# An antibody Fv against a Nitrospirota RNA-binding protein

The starting design was an antibody Fv that sat across several strands of its target, an RNA-binding protein from Nitrospirota (possibly just one domain of it).

Target: MCDLKAYVRKNGSEREELLLESVNQVRSEGDEVILRNLFGEEVRVRGLVREVSLVKSRLVVEQV

Starting Fv: VH: EVKLLESGGGLVQPGGSQKLSCAASGFSFSDSSMSWVRQAPGKGLEWIGEINPDGSTTNYTPSLKDKFIISRDNAKNTLYLQMSKVRSEDTALYYCAREISGVIRYWGQGTTLTVSS VL: DIVMTQAAFSNPVTLGTSASISCRSSKSLLDSDGNNYLYWYLQKPGQSPQLLIYQGEIYLSGVPDRFSSSGSGTDFTLRISRVEAEDVGVYYCAQNYDLPRTFGGGTKLEIK

Co-folded model of the target and the binder:
């Protein structure tokens, strides 16, 4: 089971907030990132994926 | 998948006490802050309070602080709401909720408390 | 306590037209980190509330792109273009800036 956690932060901020757990799909559409988890939840955020670490089971989206 | 199931509602006489339970599954309960929220019939949402992951810190809506006690049993993955001195105004649907990053994110189905006159 | 104010009813709308739901807070929800700690929830008839919009910017649970959140500080608006029957319900704004957590009174979206 994938336990990948997606976090968001604003550009230039050190503060990260957990947004979605068990992420198994990441897409970019225009200036947005769309995250989907194992249970069909989706989150749509304007920004860019800045970090993916399978070892740490995390990804970070930086908001524009 | 996050699942939250409230129970323990029913009919209670004014001045009485009741303890509600919320069974949690599908997530790390012991790592999650949890909230109770209620909704009187035909009315809006009212936050009751919250408890941090290890149970050491609780916060309440000030007017409810002396009437309600939130607790948790992490070994049983269960959240509790102890109510005392209930009044007719406490008749409501009571929701258990999981917080993500301090934000109420996932809600149970609710359990109804009815305070008879 | 931060008071969140909403009208109890939206103006009724015809399917396929636009609706706007306003929310006002008694205190600015904009923090020094640049985030507005303002959240939108939808409670469909007979259902539990669900989080729709996180910090006025992030759209959750597959919210269609016809939903648009705007505003900053004390005044916030949720706009729904091309209203569909599934959009019916009560929309609550909520703040997470100060304790206690507070919700607006809810605005019921009605279809003519």
């Amino acid at each position: 089971m994938c336990d990948l956690k997606a976090y968001v932060r604003k550009n230039g901020s050190e503060r990260e907030e957990l947004l979605l757990e068990s992420v198994n799909q990441v897409r970019s559409e225009g200036d947005e990132v769309i995250l989907r988890n194992l249970f069909g939840e989706e989150v749509r955020v304007r920004g860019l994926v800045r970090e993916v670490s399978l070892v740490k089971s995390r990804l970070v989206v930086e908001q524009v | 998948e996050v699942k939250l199931l409230e129970s323990g509602g029913g009919l209670v006489q004014p001045g009485g006490s009741q303890k509600l339970s919320c069974a949690a599954s599908g997530f790390s309960f012991s790592d999650s802050s949890m909230s109770w929220v209620r909704q009187a019939p035909g009315k809006g949402l009212e936050w009751i309070g919250e408890i941090n992951p290890d149970g050491s810190t609780t916060n309440y809506t000030p007017s409810l602080k002396d009437k309600f006690i939130i607790s948790r049993d992490n070994a049983k993955n269960t959240l509790y709401l102890q109510m005392s001195k209930v009044r007719s105004e406490d008749t409501a649907l009571y929701y258990c909720a999981r917080e993500i990053s301090g934000v109420i994110r996932y809600w149970g189905q609710g359990t109804t408390l009815t305070v008879s006159s | 306590d931060i008071v969140m104010t909403q009208a109890a009813f939206s103006n009724p709308v015809t399917l396929g037209t636009s609706a706007s739901i306003s929310c006002r807070s008694s205190k600015s929800l904009l923090d020094s980190d640049g985030n507005n700690y303002l959240y939108w929830y939808l409670q469909k008839p007979g259902q539990s509330p669900q989080l729709l919009i996180y910090q006025g910017e992030i759209y959750l649970s597959g919210v269609p792109d016809r939903f648009s959140s705007s505003g900053s500080g004390t005044d916030f608006t949720l706009r729904i273009s091309r209203v569909e029957a599934e959009d019916v319900g009560v929309y609550y704004c909520a703040q997470n800036y100060d304790l206690p957590r507070t919700f607006g009174g809810g605005t019921k979206l009605e279809i003519k």

HC and LC mark the binder's heavy and light chains, each numbered sequentially, and unprefixed residues belong to the target. CDR-H3 lay along E17 to E21, CDR-L1 reached K10 and R15, and CDR-L2 covered V8, L19 and V45 while pairing with the backbone of E42 and R44. All structures and binding changes here were computed, with nothing measured at the bench.

## Side chains near L18 and V43

The first step, HC I100→L, was predicted to boost binding. Both residues packed against L18 from CDR-H3, so the contacts did not explain the gain, though leucine's different branching may have fitted better. This became the baseline, the design on which the next mutation was made.

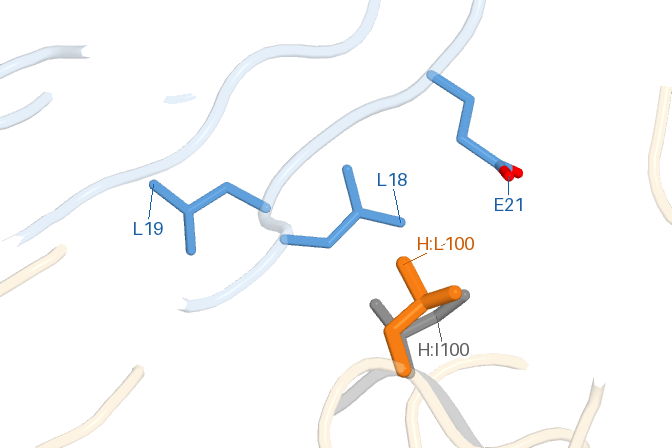
HC I100→L near L18, L19 and E21, with the old side chain gray, the new one orange and target residues blue. These views use one predicted model apiece and draw its polar contacts as dashes; the text follows the consensus of the predictions, so the two can differ.

LC L60→M was predicted to stabilize the complex, and it was carried forward too. Leucine had only grazed E42 and V43 from CDR-L2. Methionine also brushed L19, and neighboring LC S61 now packed against E41 and E42. A flexible, unbranched side chain may have let the loop settle closer.

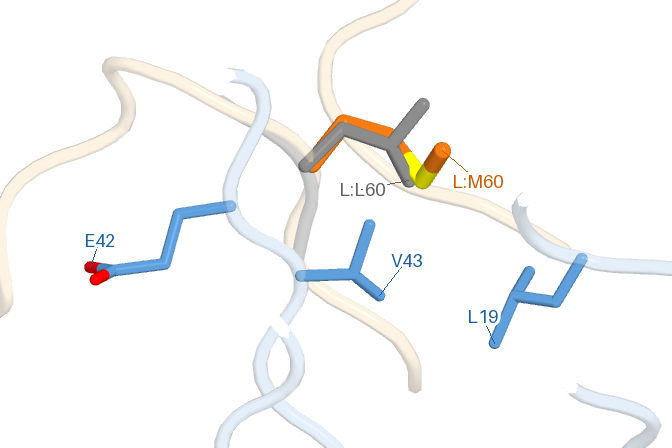
LC L60→M with L19, E42 and V43.

With LC M60→Y, predicted binding diminished sharply. Tyrosine rested against V43, but HC R105 lost its hydrogen bond to the L19 backbone and LC E57 lost its salt bridge with K10. The rigid ring probably made room for itself at the expense of contacts elsewhere, and methionine stayed.

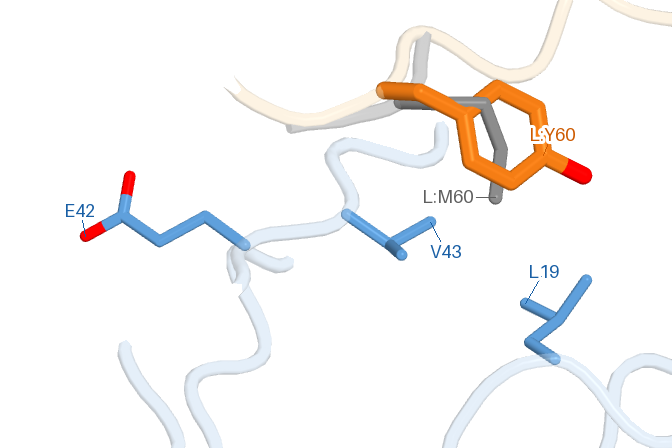
LC M60→Y with L19, E42 and V43.

## K10 and the patch at V8, L19 and V45

HC L100→I together with LC N35→Y was predicted to destabilize the complex severely. In the baseline these positions packed on L18 and K10 respectively, but the variant could not be placed reliably. Since the starting design had accommodated the isoleucine, the bulky tyrosine in CDR-L1 seemed the likelier culprit, although this step did not separate them.

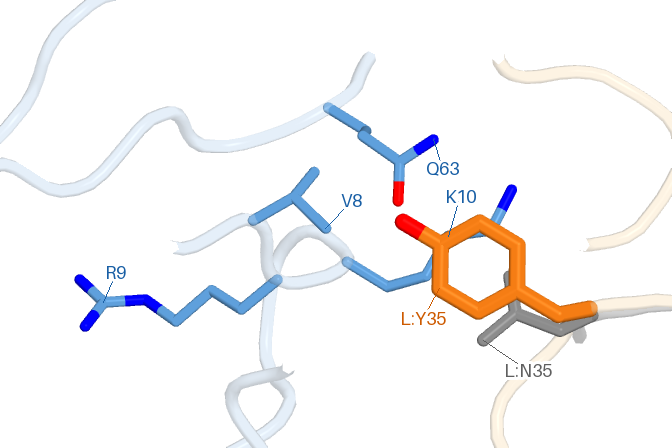
LC N35→Y, overlaid on the earlier design's pose, with V8, R9, K10 and Q63.

LC I58→W was predicted to diminish binding greatly. Isoleucine had nestled among V8, L19 and V45, whereas tryptophan left the model without a convincing binding mode. Both are hydrophobic, so the indole was presumably too large for the patch.

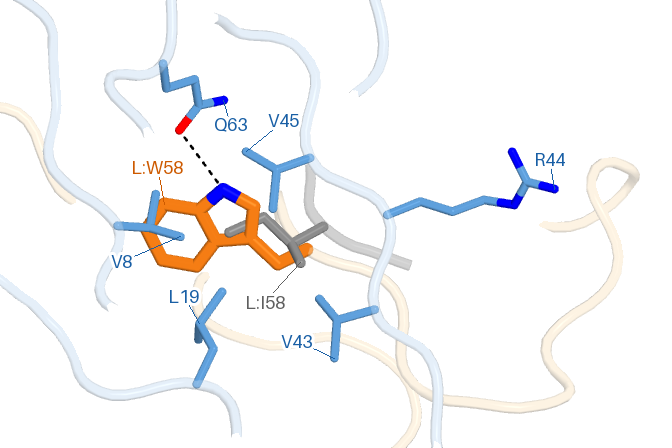
LC I58→W with V8, L19, V43, R44, V45 and Q63.

For LC I58→N, the prediction was a strongly destabilized complex, again with no dependable pose. Asparagine is close to isoleucine in size, but its polar amide is a poor partner for valine and leucine. The two substitutions suggested that this spot needed both modest size and nonpolar character, and LC I58 remained.

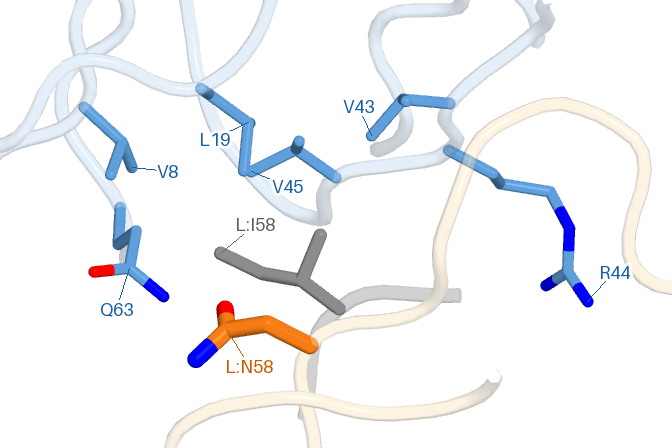
LC I58→N, overlaid on the earlier design's pose, with V8, L19, V43, R44, V45 and Q63.

## Along the strand from E41 to R44

HC R105→L brought a steep fall in predicted binding. In the baseline, this CDR-H3 arginine hydrogen-bonded to the L19 backbone and formed a salt bridge with E41, linking separate strands. Leucine's side chain can do neither, which plausibly explained why the variant's placement was uncertain.

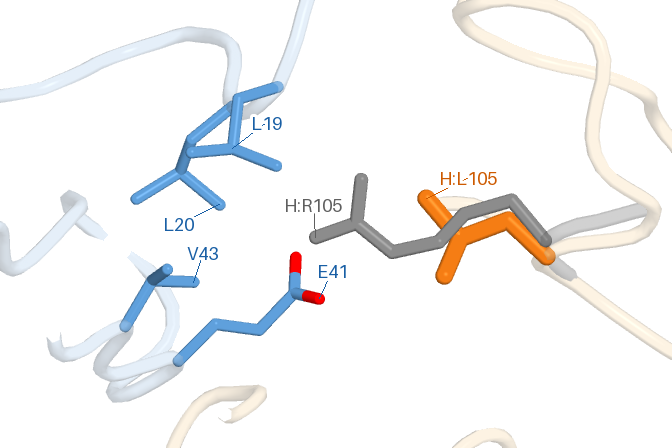
HC R105→L, overlaid on the earlier design's pose, with L19, L20, E41 and V43.

The pair HC Y106→F and LC Y59→F was predicted to destabilize the complex markedly. HC F106 still lay against E41 but lacked the hydroxyl to hydrogen-bond with it, while LC F59 kept both its packing and its backbone bond with R44. The HC R105 salt bridge and the HC L100 contact with L18 also disappeared. A disrupted polar network around E41 was a reasonable reading, but neither mutation was tested alone. Both tyrosines stayed.

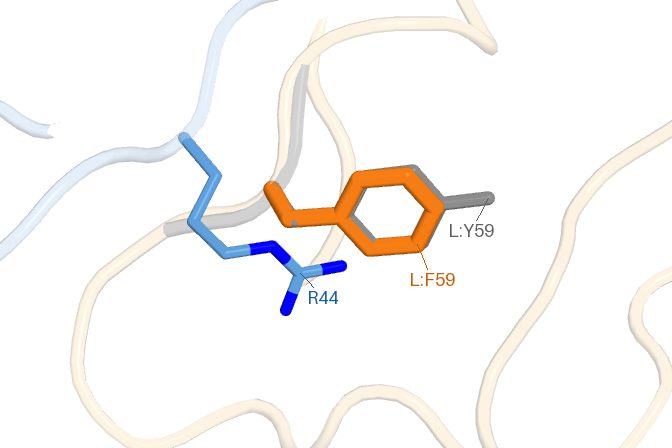
LC Y59→F beside R44.

LC S61→N combined with LC D98→E was predicted to boost binding. Asparagine kept the backbone pairing with E42, though it gave up serine's additional hydrogen bond there and its packing on E41 and E42. Meanwhile, LC G62 gained a backbone bond with E42 and LC I58 reached Q63. LC position 98, in CDR-L3, had no lasting target contact before or after. CDR-L2 may have lined up better along the strand, but the credit could not be divided, and both mutations entered the baseline.

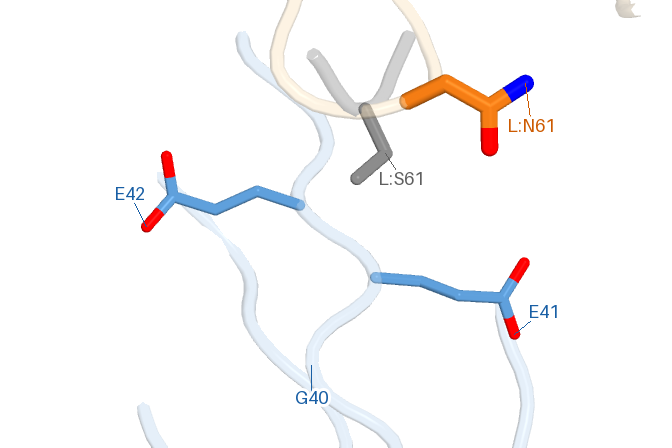
LC S61→N with G40, E41 and E42.

## Around R15 and E17

Next came LC D33→W, which was predicted to diminish binding substantially. Aspartate had formed a salt bridge with the loop residue R15, and tryptophan leaned on S13 instead. The hydrogen bonds from HC R105 to L19 and from LC N35 to K10 were lost as well. Nonpolar bulk appeared to be a poor replacement for a charge pair here.

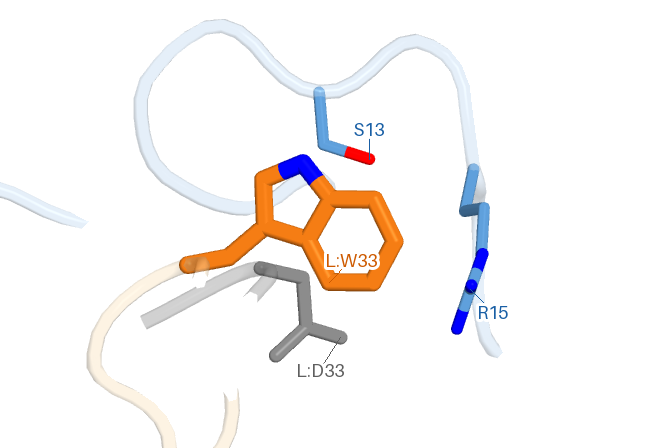
LC D33→W with S13 and R15.

LC Y37→R left predicted binding essentially unchanged. Tyrosine had hydrogen-bonded to R15, whereas arginine formed a salt bridge with E17 and brought its positive charge close to R15. LC M60 gained packing on L19, but the LC N35 bond to K10 and the LC I58 contact with Q63 dropped out. The gains and penalties may have cancelled, and the baseline kept its tyrosine.

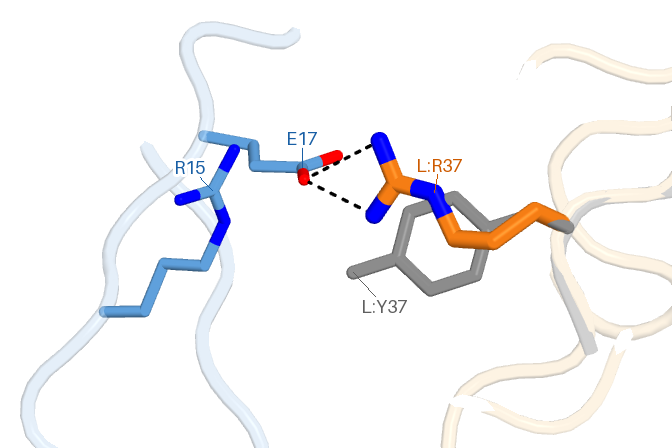
LC Y37→R with R15 and E17.

A large predicted destabilization followed LC Y54→V. This framework tyrosine had hydrogen-bonded to E17 and packed on L19, while valine made no persistent contact. It was probably too short to reach either, a reminder that framework residues can be part of the binding surface.

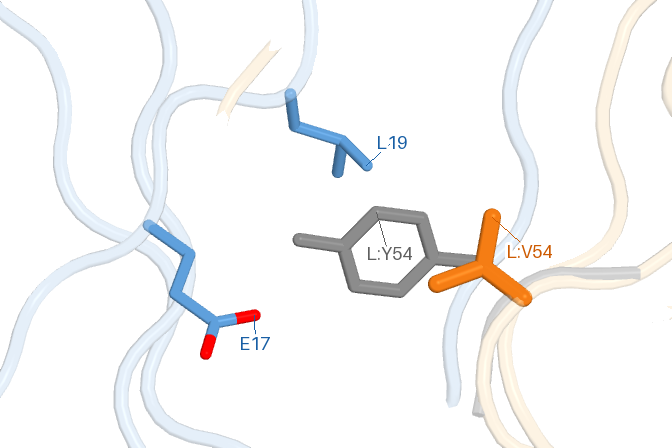
LC Y54→V with E17 and L19.

HC S101→K plus LC D33→E was predicted to diminish binding heavily. Lysine still packed on E17, but it lost serine's hydrogen bond to the L18 backbone and formed no salt bridge in return. Glutamate preserved the bridge with R15 and added a hydrogen bond to S13. The LC N35 bond to K10 and the LC I58 contact with Q63 were also lost. The longer side chains may have shifted the loops, with the blame unresolved between them, and neither was kept.

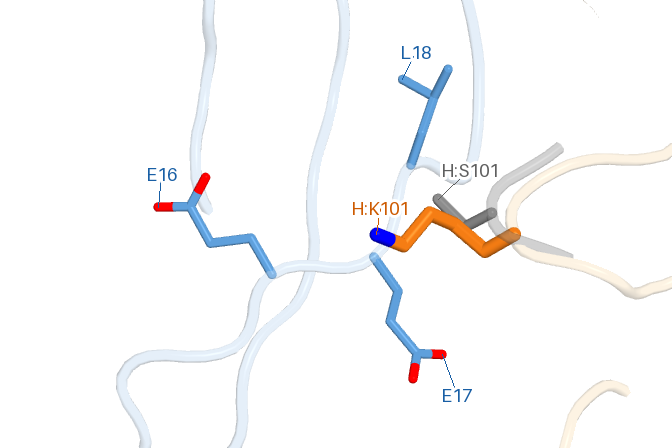
HC S101→K with E16, E17 and L18.

## CDR-H3 at E21 and E41

HC R98→S was predicted to destabilize the complex. Arginine had paired with E21, while the short, neutral serine did not hold on to the target. HC R105 also lost its bond to the L19 backbone, so the salt bridge may have helped position the rest of CDR-H3.

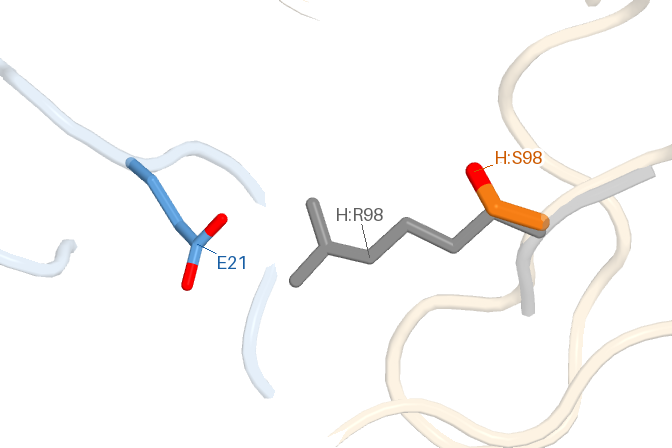
HC R98→S beside E21.

When HC R105→M was paired with LC Y59→D, predicted binding diminished drastically. No trustworthy pose emerged. Methionine, like leucine earlier, could not supply arginine's bonds to L19 and E41. Aspartate offered a charge complementary to R44 but removed the ring that had packed against it. Either change could have contributed, and the baseline stood.

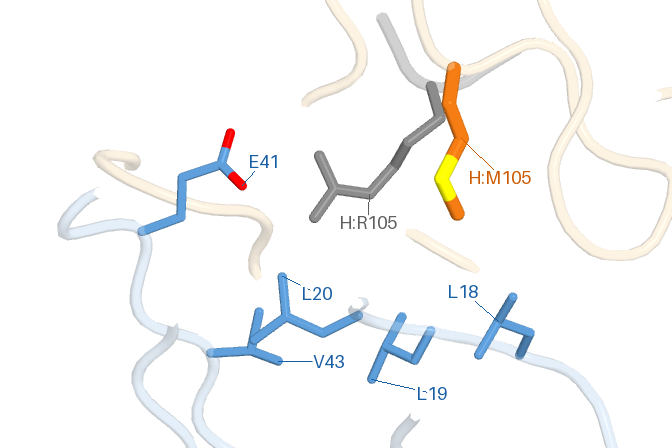
HC R105→M with L18, L19, L20, E41 and V43.

HC Y106→G with LC N35→V was predicted to destabilize the complex greatly. Glycine gave up both the packing and the hydrogen bond with E41, and valine touched K10 without hydrogen-bonding to it. HC R98 switched from E21 to E41, LC D65 paired with R44 and LC Y54 packed on E17, while HC E1 left F39 and LC I58 left Q63. The Fv seemed to have shifted without recovering what it lost, though neither mutation could be singled out.

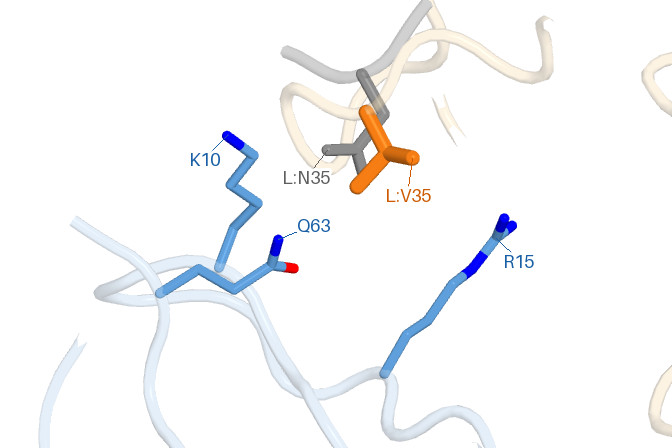
LC N35→V with K10, R15 and Q63.

## The whole interface

The best design carried HC I100→L, LC L60→M, LC S61→N and LC D98→E. It was predicted to bind far better than the start, with a confidently modelled interface.

Final Fv: VH: EVKLLESGGGLVQPGGSQKLSCAASGFSFSDSSMSWVRQAPGKGLEWIGEINPDGSTTNYTPSLKDKFIISRDNAKNTLYLQMSKVRSEDTALYYCARELSGVIRYWGQGTTLTVSS VL: DIVMTQAAFSNPVTLGTSASISCRSSKSLLDSDGNNYLYWYLQKPGQSPQLLIYQGEIYMNGVPDRFSSSGSGTDFTLRISRVEAEDVGVYYCAQNYELPRTFGGGTKLEIK

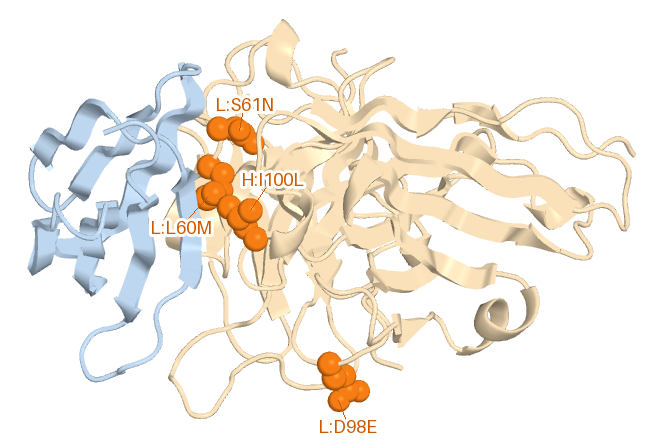
The final complex, with the target pale blue, the binder pale orange and side chains that differ from the start as orange spheres.

The predictions favored compact hydrophobic side chains on the target's nonpolar surfaces: isoleucine at LC 58 for V8, L19 and V45, leucine at HC 100 for L18, and flexible methionine at LC 60 for V43. Alongside these, CDR-L2 and the adjoining framework paired with the backbone of E42 and R44, with LC N61 favored in combination with LC E98.

Around that core, they favored arginines at HC 98 and HC 105 for E21 and E41, an acidic residue at LC 33 for R15, and tyrosine at LC 54 for E17 and L19. HC S101, HC Y106, LC N35 and LC Y59 also looked worth keeping, though that evidence came only from paired mutations. LC 37 tolerated tyrosine or arginine.

The changes to avoid, by these predictions, were large aromatics at LC 33, 58 and 60, a polar amide at LC 58, and any swap that stripped the charge from the CDR-H3 arginines.